# Mutating a nanobody against a family I36 peptidase inhibitor

The target was a peptidase inhibitor of family I36 from Streptomycetaceae.

Target sequence: MRYRTVASYAPAAAALLVLAMPTGTAQAATGTFFYHEQPGDLERSLTNPADNTCFNLGNGGGRISNQTNRVANVYFQSNCSGGIFGFFNPGDNGTLPEYHSVRFTEFPP

Starting nanobody, numbered sequentially along the chain: QVQLVESGGGLVQAGGSLRLSCAASGFTSRIFNMAWFRRAPGKEREFVAAIQVINGEALYTDSVKGRFTISRDHAKNTVSLQMNSLRPEDTAVYYCAALGRDYRRRENDVYWGQGTRVTVSA

Here is the predicted structure of the unmutated complex.
């Protein structure tokens, strides 16, 4: 029962630390997502946006260019609500009349 | 090649109801959302309602919540807008829109119908 019983719990504590590690924010798209705000057709961008994270785009409207290595899922409402309005594979472009948020994922919906 | 044909517009008294329909045809693209927009005289086109094709989730602009219901007939590629408790401020040309992806061109496109007029008299 000596000092060996104490050592047997150290591996379990290490395993718990691994399970507590955050996910999602350690992974991000590579590249730049370009969009426009209205009025004024103001070009905006998100560089290396975090995976599976919702980004609000303000008063989005107009051309989108997804120059990231992720799928850009574009929403009608802020906070990635109301269902996906459009999705843009890596390298895709398009023009949408109105959009307010985006989430980046590895696969299309 | 996507074509959208709206129907069901007309003249109705305030408090009345109309049901708009939109039939989509000509698919070489994948349609993933269908929506209604409207344009009142002298105003810009505004969002009314949308429905996600895959899961049927609906979204409405605040001024129509509780009065309008968007629905989709999956088998017929049609979308409908049931408009209840109509008000004079709902007077507009209503446009069906389909949002799709053209995989050959690698572009996301919005396809528009020609519109159907709704007039709500006091």
């Amino acid at each position: 029962m000596r000092y060996r019983t104490v050592a047997s719990y150290a591996p379990a504590a290490a395993a718990l630390l691994v399970l507590a590690m955050p996910t999602g924010t350690a992974q991000a798209a590579t590249g730049t997502f370009f969009y426009h705000e209205q009025p004024g057709d103001l070009e905006r961008s998100l560089t290396n946006p975090a995976d599976n994270t919702c980004f609000n785009l303000g008063n989005g409207g107009g051309r989108i260019s997804n120059q990231t290595n992720r799928v850009a899922n574009v929403y009608f409402q802020s906070n990635c609500s109301g269902g996906i309005f459009g999705f843009f594979n890596p390298g895709d472009n398009g023009t949408l009349p109105e959009y307010h948020s985006v989430r980046f994922t590895e696969f299309p919906p | 090649q996507v074509q959208l044909v709206e129907s069901g517009g007309g003249l109705v008294q305030a408090g009345g109801s109309l049901r708009l329909s939109c039939a989509a045809s000509g698919f070489t693209s994948r349609i993933f959302n269908m929506a209604w927009f409207r344009r009142a005289p002298g105003k810009e086109r505004e969002f009314v309602a949308a429905i996600q094709v895959i899961n049927g989730e609906a979204l409405y602009t605040d001024s129509v919540k509780g009065r309008f219901t968007i629905s989709r007939d999956h088998a017929k590629n049609t979308v409908s807008l049931q408009m209840n408790s109509l008000r004079p401020e709902d007077t507009a040309v209503y446009y069906c829109a389909a949002l799709g992806r053209d995989y050959r061109r690698r572009e996301n496109d919005v396809y528009w119908g020609q519109g159907t007029r709704v007039t709500v008299s006091a």

All structures and binding effects described here were predicted by computation, not measured.

## Mutant 1: Arg101Lys

With Arg101Lys in the binder's CDR3, predicted affinity increased greatly over the starting design. Arginine had rested against target Phe87 and Asn89 and formed a salt bridge with target Asp92. Lysine gave up Asn89, kept the other contacts and added a hydrogen bond to the Phe87 backbone, while binder Leu99 reached target Leu96. Both side chains are positive, so the benefit probably came from how lysine's compact amine fitted the site. This mutant became the working design.

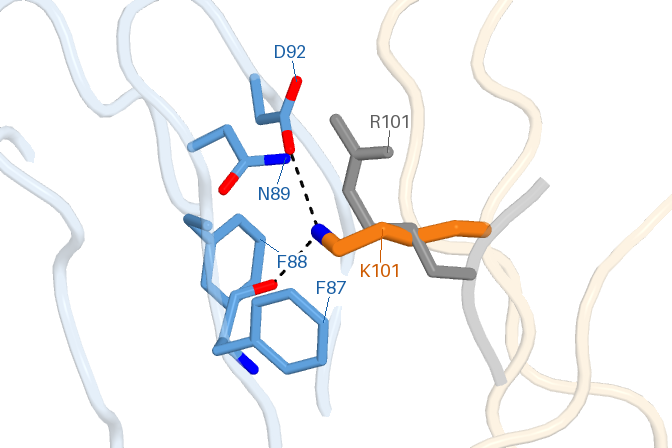
Arg101Lys, with the old side chain in gray, the new one in orange, and target Phe87, Phe88, Asn89 and Asp92 in blue. Here and below, any dashes link polar atoms that lie close in one sampled model; the text follows the consensus of the predictions, so the two can differ.

## Mutant 2: Gln52Trp

Incorporating Gln52Trp in CDR2 was predicted to leave affinity about the same. Glutamine had contacted target Gly83 and Ile84, hydrogen-bonding to the latter's backbone. Tryptophan instead lay against target Ile84, Phe87 and Pro109, and its added nonpolar contact may have offset the lost bond. Gln52 was kept.

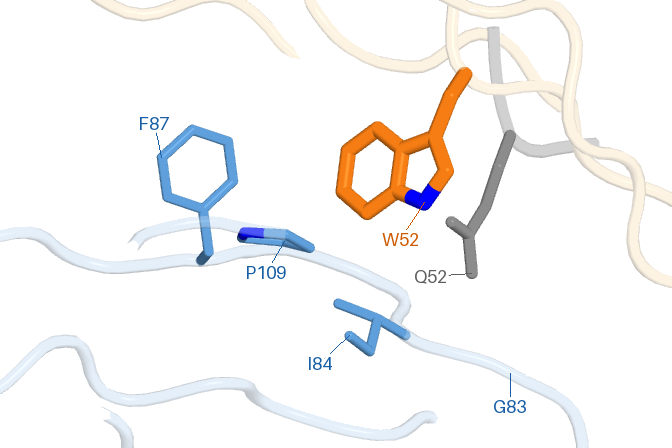
Gln52Trp beside target Gly83, Ile84, Phe87 and Pro109.

## Mutant 3: Ile54Trp

Versus the working design, the Ile54Trp mutant was predicted to be about as good a binder. This CDR2 isoleucine had only grazed target Pro109, and tryptophan only grazed target Ile84, suggesting a position too peripheral for bulk to matter. The mutation was not adopted.

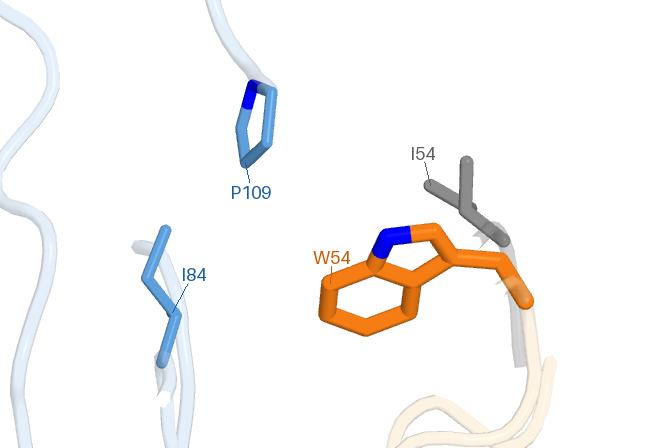
Ile54Trp with target Ile84 and Pro109.

## Mutant 4: Arg106Pro

The binder with Arg106Pro was expected to bind far less avidly than the working design. In CDR3, Arg106 had touched target Gly91 and shared a backbone hydrogen bond with target Asn93. Proline restricts the backbone and lacks an amide hydrogen, so it may have disturbed that pairing, but the mutant could not be placed reliably on the target. Arg106 stayed.

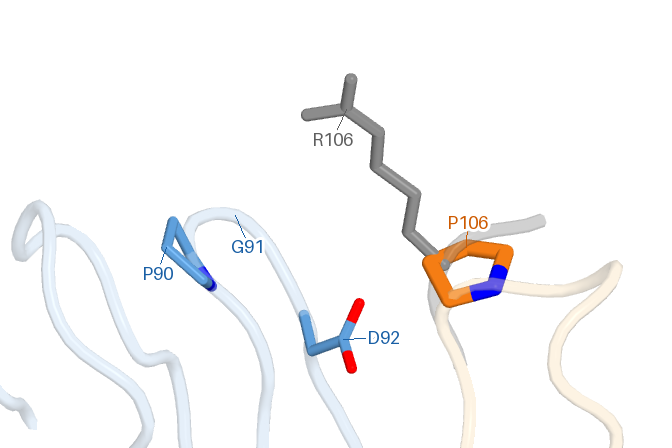
Arg106Pro near target Pro90, Gly91 and Asp92.

## Mutant 5: Arg106Trp

In the Arg106Trp mutant, predicted recognition of the target was much poorer. Again no dependable complex emerged, leaving no new contacts to explain the result. Tryptophan retains its amide hydrogen, so the two substitutions together suggested that arginine's charge or flexibility mattered. Arginine was again retained.

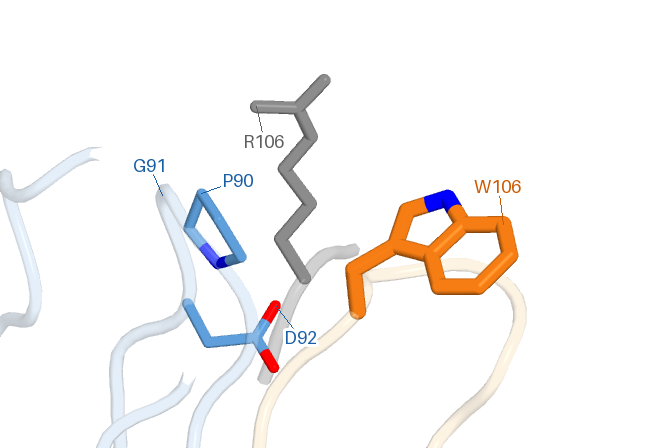
Arg106Trp near target Pro90, Gly91 and Asp92.

## Mutant 6: Phe32His

With Phe32His in CDR1, computed affinity roughly matched that of the working design. Phenylalanine had lain against target Gly86 and Phe87, whereas histidine touched only Phe87. A smaller, more polar ring apparently sufficed, but Phe32 was kept.

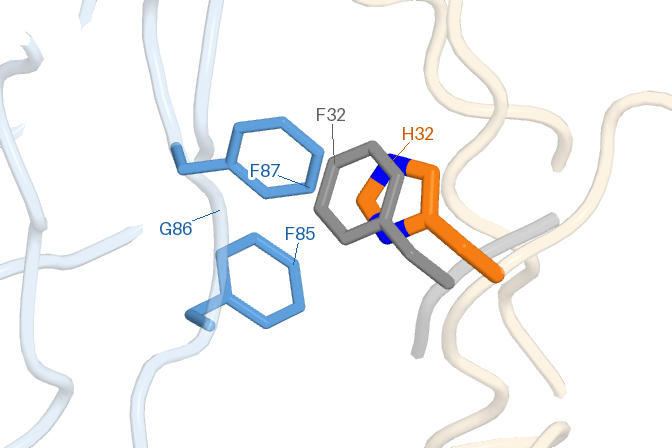
Phe32His beside target Phe85, Gly86 and Phe87.

## Mutant 7: Asn108Trp

Incorporating Asn108Trp in CDR3 was predicted to boost affinity. Asparagine had contacted target Phe88 and hydrogen-bonded to the backbones of target Phe87 and Asn93. Tryptophan preserved these interactions and also covered target Gly86 and Phe87, while binder Arg106 gained a salt bridge to target Asp92. The broad indole probably buried more of the target strand without sacrificing backbone pairing. The mutation was carried forward.

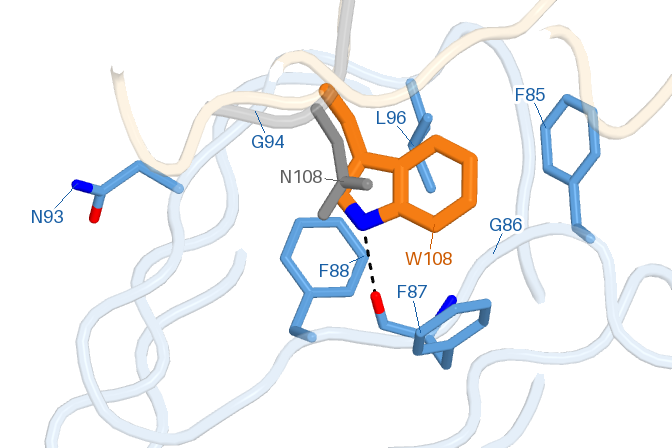
Asn108Trp among target residues including Gly86, Phe87, Phe88 and Asn93.

## Mutant 8: Lys101Val

Against the working design, Lys101Val was modelled as much the weaker binder. Lysine's salt bridge to target Asp92 disappeared, and valine made no lasting contact with the target. Short and uncharged, it presumably could neither reach nor complement the carboxylate. Lys101 stayed.

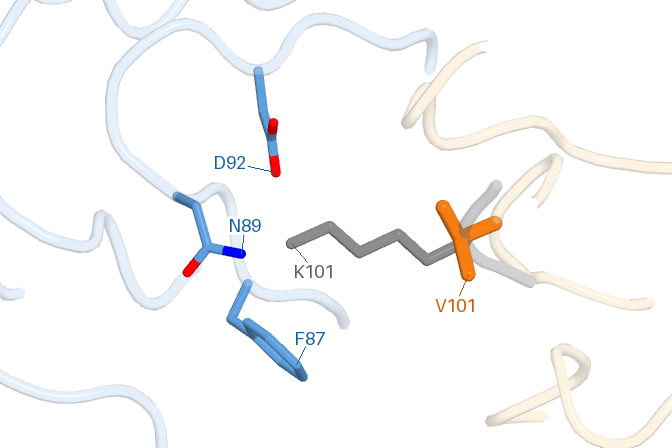
Lys101Val with target Phe87, Asn89 and Asp92.

## Mutant 9: Glu107Ala

The binder carrying Glu107Ala was expected to bind far less avidly than the working design. This CDR3 glutamate had formed a salt bridge with target Arg63 and leaned on target Asn93, which alanine scarcely reached. Losing the charge pair was the likeliest cause, although binder Phe47 and Ala50 also lost contacts. Glu107 was retained.

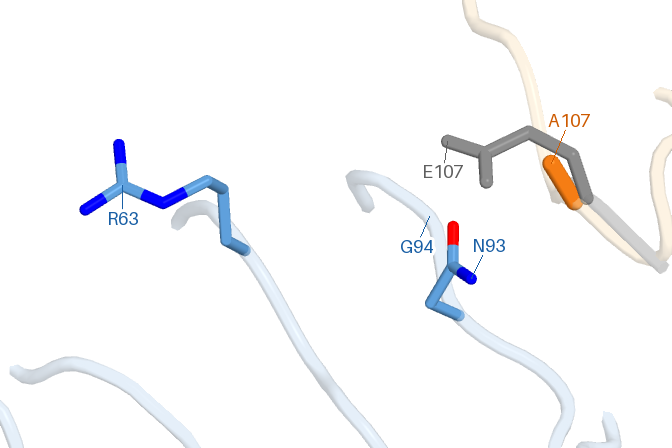
Glu107Ala with target Arg63, Asn93 and Gly94.

## Mutant 10: Lys101Asn

In the Lys101Asn mutant, computed recognition of the target was poorer. Asparagine still reached target Asp92, but through a neutral hydrogen bond, which seemed an inadequate substitute for lysine's salt bridge. The working design was unchanged.

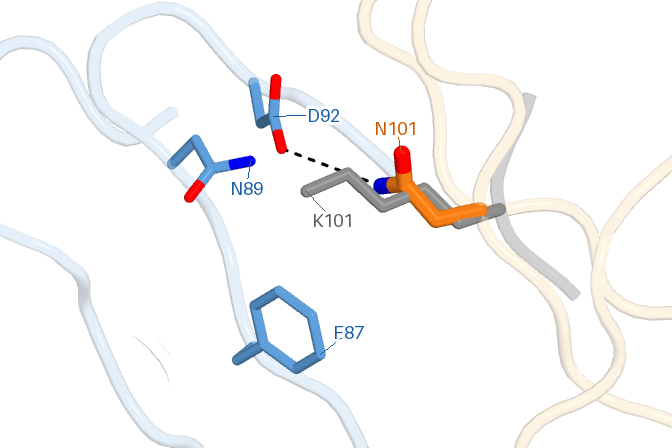
Lys101Asn with target Phe87, Asn89 and Asp92.

## Mutant 11: Leu99Ile

With Leu99Ile in CDR3, predicted affinity rose above that of the working design. Leucine had contacted target Phe85, whereas isoleucine met target Pro97. Among other shifts, binder Asn33 and Ala50 now settled against target Phe85. Moving the side chain's branch nearer the backbone may have improved the fit across this nonpolar patch. Ile99 joined the working design.

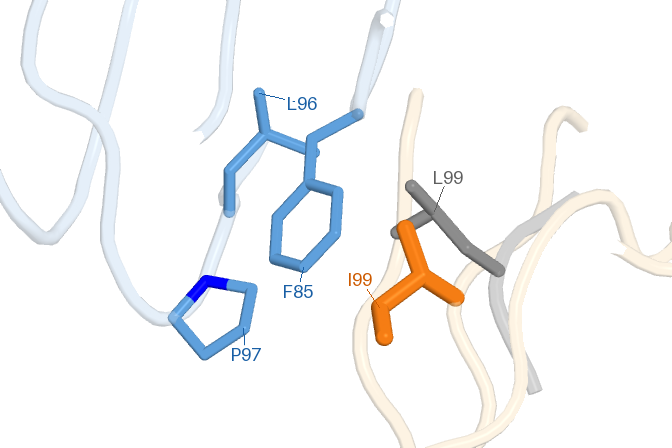
Leu99Ile beside target Phe85, Leu96 and Pro97.

## Mutant 12: Lys101Leu

Introducing Lys101Leu was predicted to reduce affinity. Lysine had bonded to the backbone of target Phe87 and paired with target Asp92. Leucine held no stable contact, and binder Arg106 lost its backbone bond to target Asn93. This again pointed to a need for the amine, though the contacts did not explain why leucine cost less than valine. Lys101 was kept.

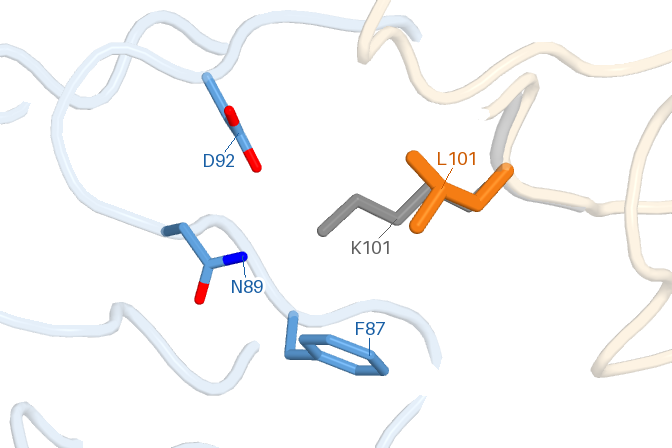
Lys101Leu with target Phe87, Asn89 and Asp92.

## Mutant 13: Leu59Ala

Compared with the working design, Leu59Ala was modelled as a roughly equal binder. The CDR2 leucine had touched target Phe76, Gln77 and Gly82, while alanine retained only Gly82. Other contacts rearranged: binder Ala50 took up target Phe76, perhaps in compensation, and binder Ile99 left target Pro97. Leu59 remained.

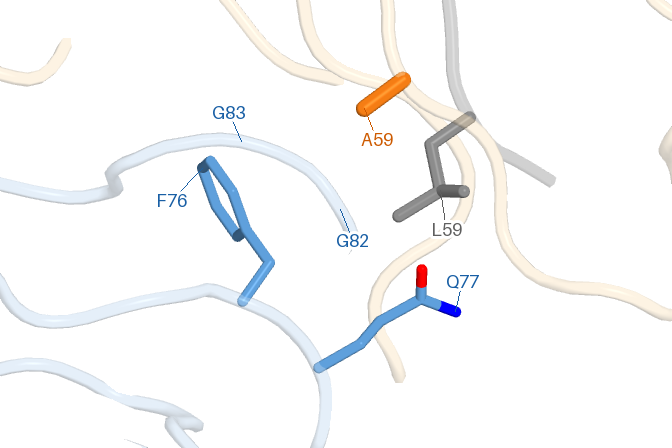
Leu59Ala near target Phe76, Gln77, Gly82 and Gly83.

## Mutant 14: Ile99Asn

The binder with Ile99Asn was expected to bind much less avidly than the working design. Isoleucine's contact with target Pro97 gave way to contact with target Leu96 and a hydrogen bond to the backbone of target Phe85. That bond probably failed to repay the cost of stripping water from an amide in nonpolar surroundings. The mutation was discarded.

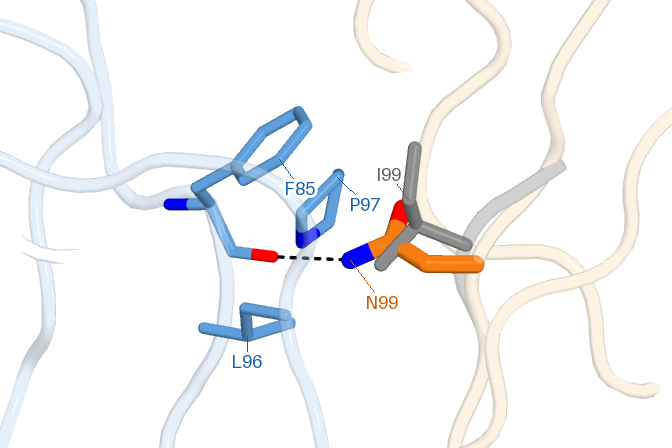
Ile99Asn beside target Phe85, Leu96 and Pro97.

## Mutant 15: Ile99Met

In the Ile99Met mutant, predicted recognition was poorer. Methionine kept the contact with target Pro97 and added target Phe85, but binder Phe37, Ala50 and Trp108 lost their hold on target Glu98, Phe85 and Leu96, respectively. The longer chain may have disturbed its neighbors, implying that shape mattered alongside hydrophobicity. Ile99 stayed.

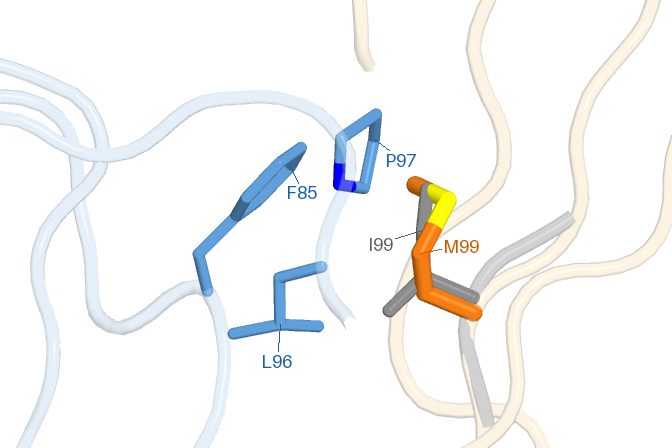
Ile99Met beside target Phe85, Leu96 and Pro97.

## Mutant 16: Trp108Ser

With Trp108Ser on the binder, computed affinity fell far below that of the working design. Tryptophan had spanned target Gly86, Phe87, Phe88, Gly94 and Leu96, with hydrogen bonds to the target backbone at Phe87, Asn93 and Thr95. Serine kept only the Phe88 contact and the Asn93 bond, apparently being too small to cover this surface. Trp108 was retained.

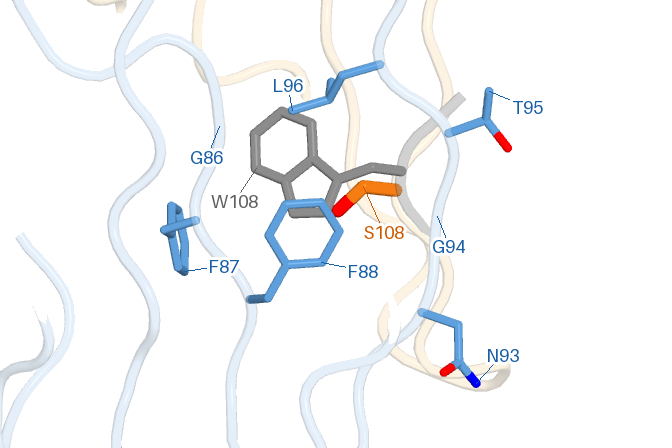
Trp108Ser among target Gly86, Phe87, Phe88, Asn93, Gly94, Thr95 and Leu96.

## The final design

The best design combined Arg101Lys, Asn108Trp and Leu99Ile. It was predicted to bind far better than the starting nanobody, and its interface was modelled with confidence.

Final sequence: QVQLVESGGGLVQAGGSLRLSCAASGFTSRIFNMAWFRRAPGKEREFVAAIQVINGEALYTDSVKGRFTISRDHAKNTVSLQMNSLRPEDTAVYYCAAIGKDYRRREWDVYWGQGTRVTVSA

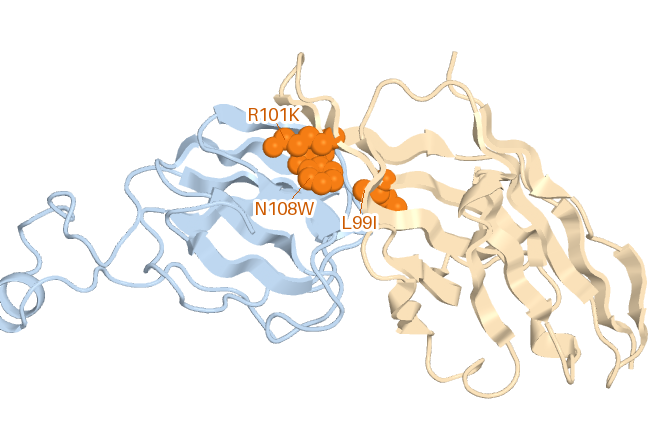
The final complex, with the target in pale blue, the binder in pale orange and the side chains that differ from the start as orange spheres.

## What the target wanted from a binder

The predictions favored an interface carried by the binder's CDR3. Its preferred charged residues were Lys101 and Arg106 facing target Asp92, and Glu107 facing target Arg63. For packing, the predictions favored a large aromatic side chain, Trp108, across the target strands around Phe87 and Gly94, and a compact, branched hydrophobic one, Ile99, beside target Pro97. Backbone hydrogen bonds tied the loop to target Asn93 and Thr95.

The changes to avoid, by these predictions, were uncharged residues or a return to arginine at binder position 101, proline or tryptophan at 106, removal of the acid at 107, a small polar residue at 108, and a polar or longer side chain at 99. The substitutions tried at binder positions 32, 52, 54 and 59 made little predicted difference.